# Mutating an antibody against a bacterial UPF0033 domain

The antibody Fv studied here covers a surface made mostly of beta strands, together with the nearby N-terminal tail, on a bacterial UPF0033 domain-containing protein. Hydrophobic isoleucines lie there among charged side chains, many of them lysines.

Target sequence: MTIPIHIHKLDTRGFLCPIPIIKLKKLVDGLDIEDGGKQIIKLYSDDPVSDVDVRAWCLDNGQELGGLEKKGKDFIFKIIVRI

Starting design: VH: QVQLQESGPGLVKPSETLSLTCTVSGGPISSKYFAWGWIRQPPGKGLEWIGSIYYNGKTQYNPSLKSRVTISVDTSKNQFSLKMNSMTAADTAVYYCARLPTEIDVTLGGGNIYLFEYWGQGTLVTVSS VL: QSALTQPPSVSGAPGQRVAISCTGSSAFSEGDFEAHWYQQLPRTAPKLLIYGDRIRASGVPDRFSGSQSGTSASLVITGLQPEDEADYFCQSYDSKLKRVVFGTGTKVTVL

All structures and outcomes here are computed predictions, untested by experiment. Numbering runs sequentially along each chain, and antibody residues are marked heavy or light. Each variant is built from and compared with the baseline, the best design so far.

## Light Tyr51Thr/Ile55Val

Where does this variant stand relative to the baseline?

Prediction: Far behind, so it is dropped. Light Tyr51, in the framework, rests on target Ile5, and light Ile55, in CDR-L2, on target Ile40 and Lys78. The variant cannot be placed reliably on the target. Smaller side chains probably cover this hydrophobic patch poorly, though neither mutation can be blamed alone.

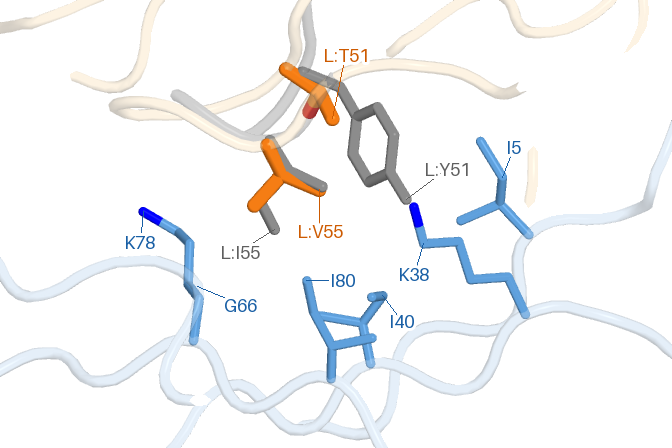
Light Tyr51Thr/Ile55Val laid onto the earlier pose, with old side chains gray, new ones orange and target residues, including Ile5, Ile40 and Lys78, blue. Each close-up shows one of several predicted models, with close polar atoms joined by dashes; the text counts only contacts that most of the models share.

## Heavy Thr107Val

Would this mutation be a gain or a loss for binding?

Prediction: A gain, and it joins the baseline. Neither side chain at this CDR-H3 position holds a steady target contact. Heavy Gln1 newly meets target Met1, but that does not clearly explain the improvement.

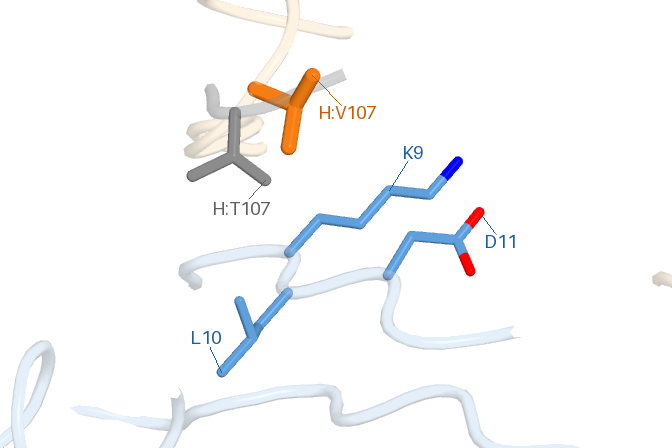
Heavy Thr107Val with target Lys9, Leu10 and Asp11.

## Light Arg54Leu

Does this mutation hurt binding?

Prediction: Yes, so arginine stays. In CDR-L2 it touches target Gly67 and forms a salt bridge with Glu69, whereas leucine lies against Gly66. Light Glu30 and Phe33 also lose their backbone hydrogen bonds to target Lys71, so the cost may extend beyond the salt bridge.

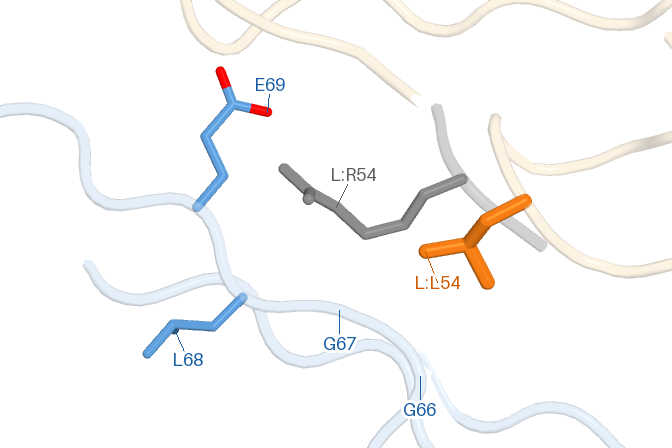
Light Arg54Leu with target Gly66, Gly67 and Glu69.

## Heavy Tyr118Arg

Is this variant a stronger or weaker binder than the baseline?

Prediction: Much weaker, and it is discarded. The CDR-H3 tyrosine leans on target Thr2. Arginine keeps that contact and adds a hydrogen bond, while heavy Gln1 leaves target Met1. A flexible, charged side chain may suit the tail less than a ring does, but the contacts hardly explain so large a drop.

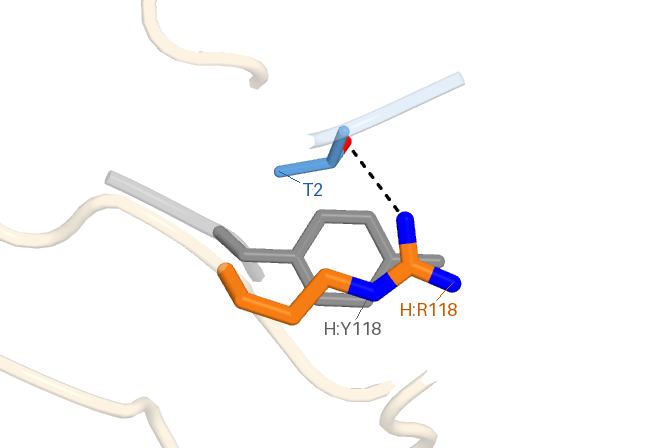
Heavy Tyr118Arg with target Thr2.

## Light Gly31Ile

Is this variant worth synthesizing for tighter binding?

Prediction: Likely yes, and it becomes the baseline. Like glycine, the CDR-L1 isoleucine only grazes target Lys71 and Ile76, but light Gln68 now reaches target Glu69. Replacing a flexible glycine may steady the loop.

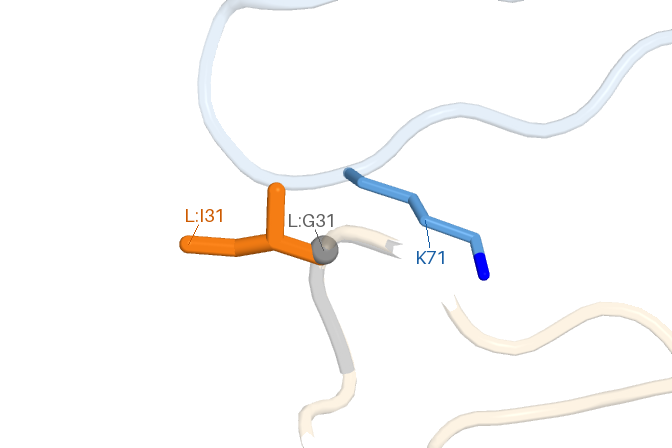
Light Gly31Ile with target Lys71.

## Heavy Glu117Asp

Does this mutation favor or disfavor binding?

Prediction: It disfavors binding, so glutamate stays. This CDR-H3 residue hydrogen-bonds to the backbone of target Ile5, whereas aspartate merely brushes Thr2, Pro4 and Ile5. With the same charge but one carbon fewer, it probably falls short.

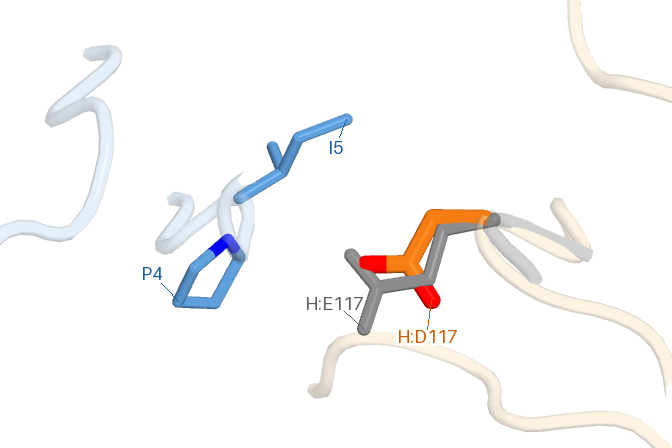
Heavy Glu117Asp with target Pro4 and Ile5.

## Heavy Tyr118Phe/light Glu34Gln

How does this variant compare with the baseline?

Prediction: It falls far behind and is dropped. In the baseline, heavy Tyr118 contacts target Thr2, and light Glu34, in CDR-L1, forms salt bridges with target Lys42 and Lys78. No dependable pose emerges for the variant. The lost charge is a plausible cause, but the missing tyrosine hydroxyl may also matter.

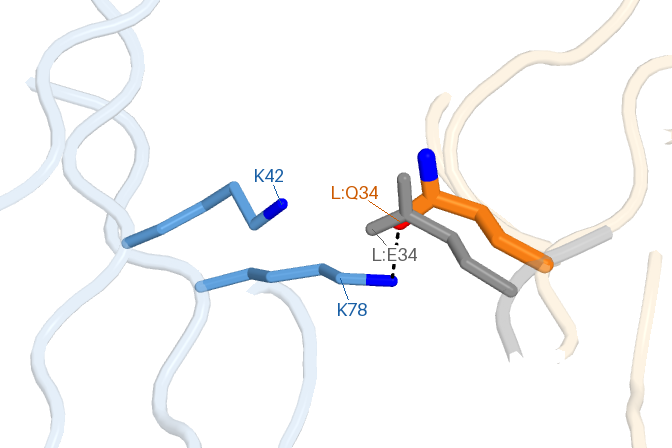
Light Glu34Gln with target Lys42 and Lys78.

## Light Glu30Trp

Would binding gain or lose from this mutation?

Prediction: It would lose, so the baseline stands. This CDR-L1 position keeps its backbone hydrogen bond to target Lys71, and tryptophan adds packing there, but light Gln68 parts from target Glu69. The added contact may not repay removing an acid near a lysine.

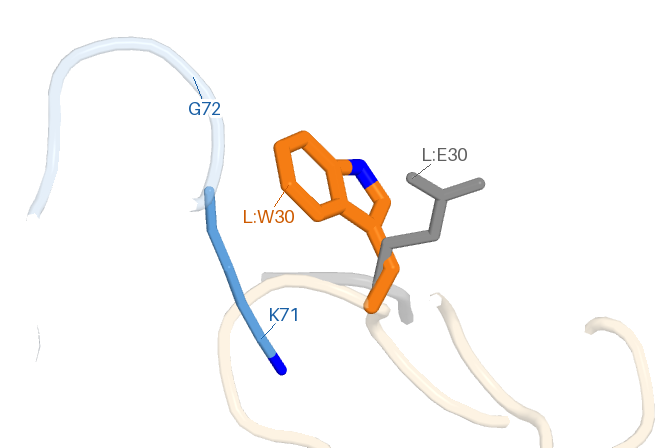
Light Glu30Trp with target Lys71 and Gly72.

## Heavy Pro101Ala/light Phe28Leu

Does this pair hurt binding?

Prediction: No, it helps, and both mutations are kept. Heavy Pro101, in CDR-H3, skims target Ile5 and Ile7, and alanine skims only Ile5. Light position 28, in CDR-L1, has no stable contact either way.

Elsewhere, heavy Glu103 gains contacts with target Ile7 and Lys42, and heavy Val106 with target Lys9. Heavy Phe34, Ile104 and Ile113 lose theirs with target His6, His8 and Ile7, respectively. CDR-H3 seems to resettle along the strand, though either mutation could be responsible.

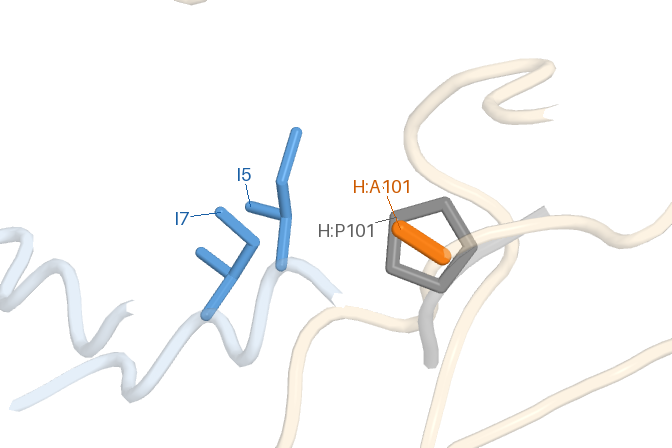
Heavy Pro101Ala with target Ile5 and Ile7.

## Light Glu34Ser

Does this variant bind more strongly or more weakly than the baseline?

Prediction: Far more weakly, so glutamate stays. Its salt bridges to target Lys42 and Lys78 vanish, and serine scarcely reaches either lysine. Light Tyr51 also loses a hydrogen bond to target Lys38. The lysine pair appears to need a negative partner with enough reach.

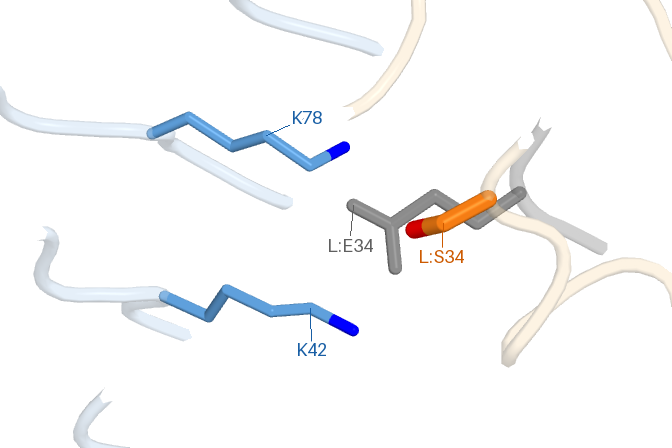
Light Glu34Ser with target Lys42 and Lys78.

## Light Ile55Phe

If tighter binding is the goal, is this variant worth making?

Prediction: Probably not, since binding looks unchanged, and isoleucine stays. Both side chains sit against target Ile40, Gly66, Lys78 and Ile80, suggesting that this patch accepts either bulky hydrophobic group.

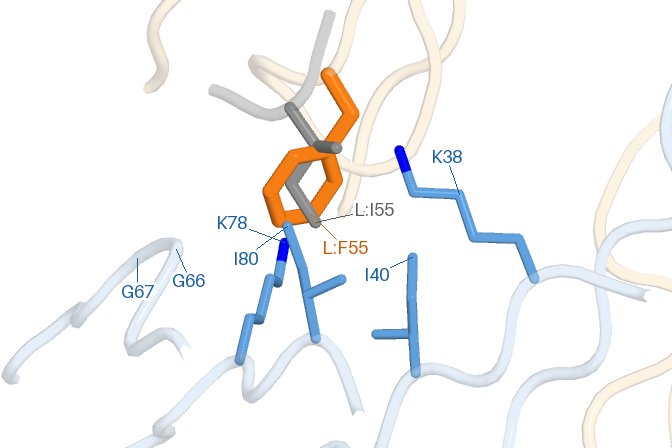
Light Ile55Phe with target Ile40, Gly66, Lys78 and Ile80.

## Light Gly52Asp

Is this mutation favorable or unfavorable for binding?

Prediction: Unfavorable, and it is dropped. The backbone hydrogen bond from this CDR-L2 position to target Lys78 survives, but light Tyr51 loses its bond to target Lys38, and light Ile55 leaves target Gly66. Aspartate may crowd its neighbors, outweighing new heavy-chain hydrogen bonds to target Asp32 and Lys42.

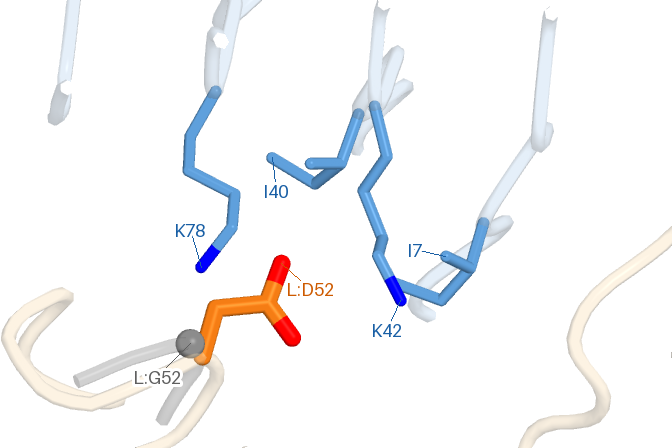
Light Gly52Asp with target Ile7, Ile40, Lys42 and Lys78.

## Light Asp53Gln/Ile55Lys

Where does this pair leave binding relative to the baseline?

Prediction: Far behind, so neither is kept. In CDR-L2, light Asp53 forms a salt bridge with target Lys78 while lying near the like-charged Glu69; glutamine instead hydrogen-bonds to Glu69. Light Lys55 gives up isoleucine's packing and brings positive charge close to target Lys38. Both changes could contribute.

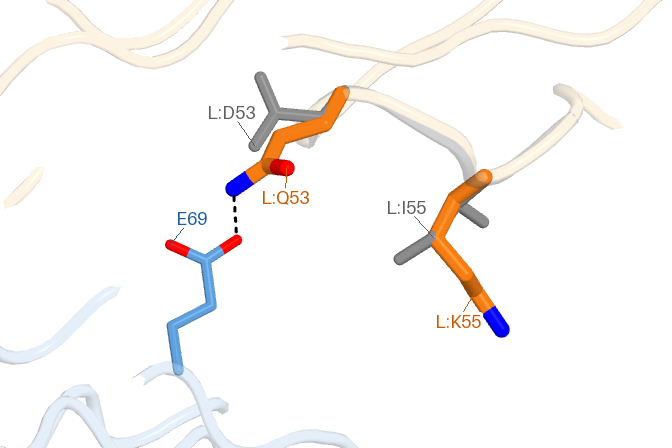
Light Asp53Gln/Ile55Lys with target Glu69, the old binder laid onto the new pose.

## Heavy Phe116Val/light Ile55Phe

Is this pair a gain or a loss for binding?

Prediction: Neither, and the baseline stands. Heavy position 116, in CDR-H3, makes no lasting target contact before or after. Light Phe55 again covers the same patch as isoleucine, consistent with its neutral result alone.

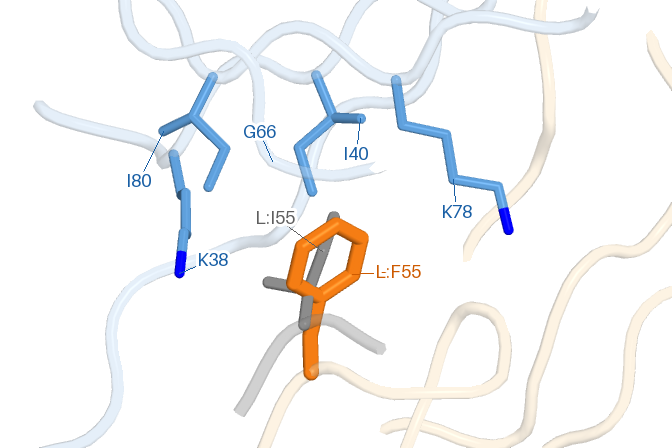
Light Ile55Phe with target Lys38, Ile40, Lys78 and Ile80.

## Heavy Ala101Leu/light Arg54Met

Do these mutations harm binding?

Prediction: Yes, and the pair is dropped. Heavy Leu101 presses on target Ile5, which alanine only skims, but heavy Glu117 loses its hydrogen bond there and heavy Phe34 leaves target Pro4. Light Met54 trades the salt bridge with target Glu69 for contacts with Gly66 and Lys78. Leucine may crowd the strand, though this variant cannot separate the two effects.

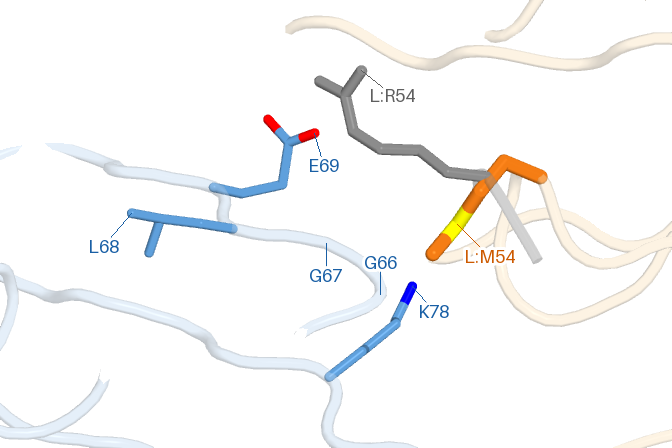
Light Arg54Met with target Gly66, Glu69 and Lys78.

## Heavy Tyr114Lys

Is this binder stronger or weaker than the baseline?

Prediction: About on par, so tyrosine stays. The CDR-H3 ring touches target Ile7 and Lys42. Lysine keeps the Ile7 contact but puts like charge near Lys42, perhaps tolerated because its flexible tip can turn toward water.

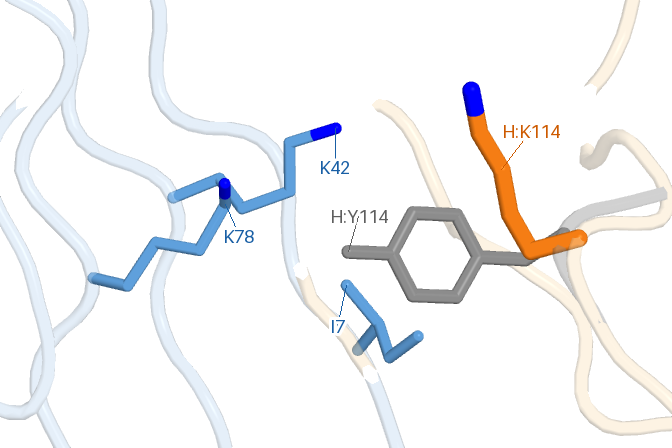
Heavy Tyr114Lys with target Ile7, Lys42 and Lys78.

## Heavy Gly111Arg/light Arg54Met

Does this variant merit synthesis for tighter binding?

Prediction: Likely yes, and both mutations are kept. Heavy position 111, in CDR-H3, has no steady target contact as either residue. Light Met54 again exchanges the salt bridge with target Glu69 for packing against Gly66 and Lys78.

Heavy Tyr33 gains a hydrogen bond to target Asp32 and heavy Ile104 regains target His8, while some contacts with target Lys38, Lys42 and Lys71 lapse. Methionine appears in both a losing and a winning pair, so its partner probably matters, but neither mutation is tested alone.

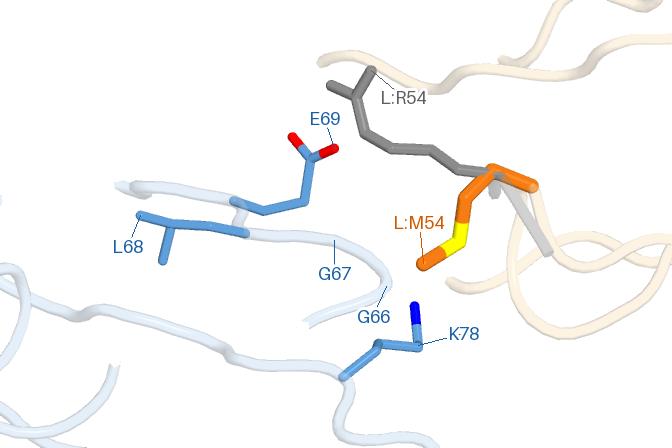
Light Arg54Met with target Gly66 through Glu69 and Lys78.

## The resulting design

This last variant is the best overall, predicted to bind far better than the start, with a confidently modelled interface. It carries heavy Pro101Ala/Thr107Val/Gly111Arg and light Phe28Leu/Gly31Ile/Arg54Met.

Final design: VH: QVQLQESGPGLVKPSETLSLTCTVSGGPISSKYFAWGWIRQPPGKGLEWIGSIYYNGKTQYNPSLKSRVTISVDTSKNQFSLKMNSMTAADTAVYYCARLATEIDVVLGGRNIYLFEYWGQGTLVTVSS VL: QSALTQPPSVSGAPGQRVAISCTGSSALSEIDFEAHWYQQLPRTAPKLLIYGDMIRASGVPDRFSGSQSGTSASLVITGLQPEDEADYFCQSYDSKLKRVVFGTGTKVTVL

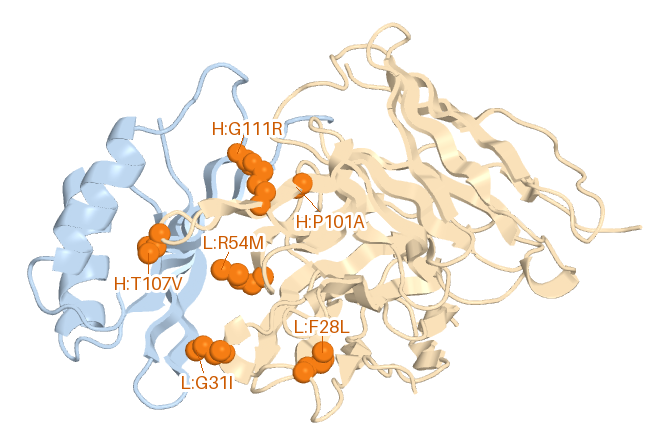
The final complex, with the target pale blue, the binder pale orange and side chains that differ from the start as orange spheres.

## What this target wants from a binder

On the light chain, the predictions favor acids facing the target's lysines. The clearest case is light Glu34, which bridges target Lys42 and Lys78, with light Asp53 also pairing with Lys78. Beside them, bulky hydrophobic groups cover target Ile5, Ile40 and Ile80: tyrosine at light 51, and isoleucine or phenylalanine at light 55. Glycine is preferred to aspartate at light 52, and isoleucine to glycine at light 31.

On the heavy chain, they favor Glu117, long enough to reach the backbone of target Ile5, and Tyr118 against target Thr2. In the final model, heavy Ile104 and Val106 pair backbone to backbone with the target strand carrying Ile7 and Lys9. A small residue seems to suit heavy 101, though the evidence comes only from paired mutations.

The predictions argue against neutralizing light Glu34, shortening heavy Glu117, or placing arginine at heavy 118, tryptophan at light 30 or leucine at light 54. Pairs that shrink or charge the light chain's hydrophobic group also fare badly. An added contact does not guarantee a predicted gain, and most retained mutations lie at loop positions with little direct contact, where they may act by shaping the loops.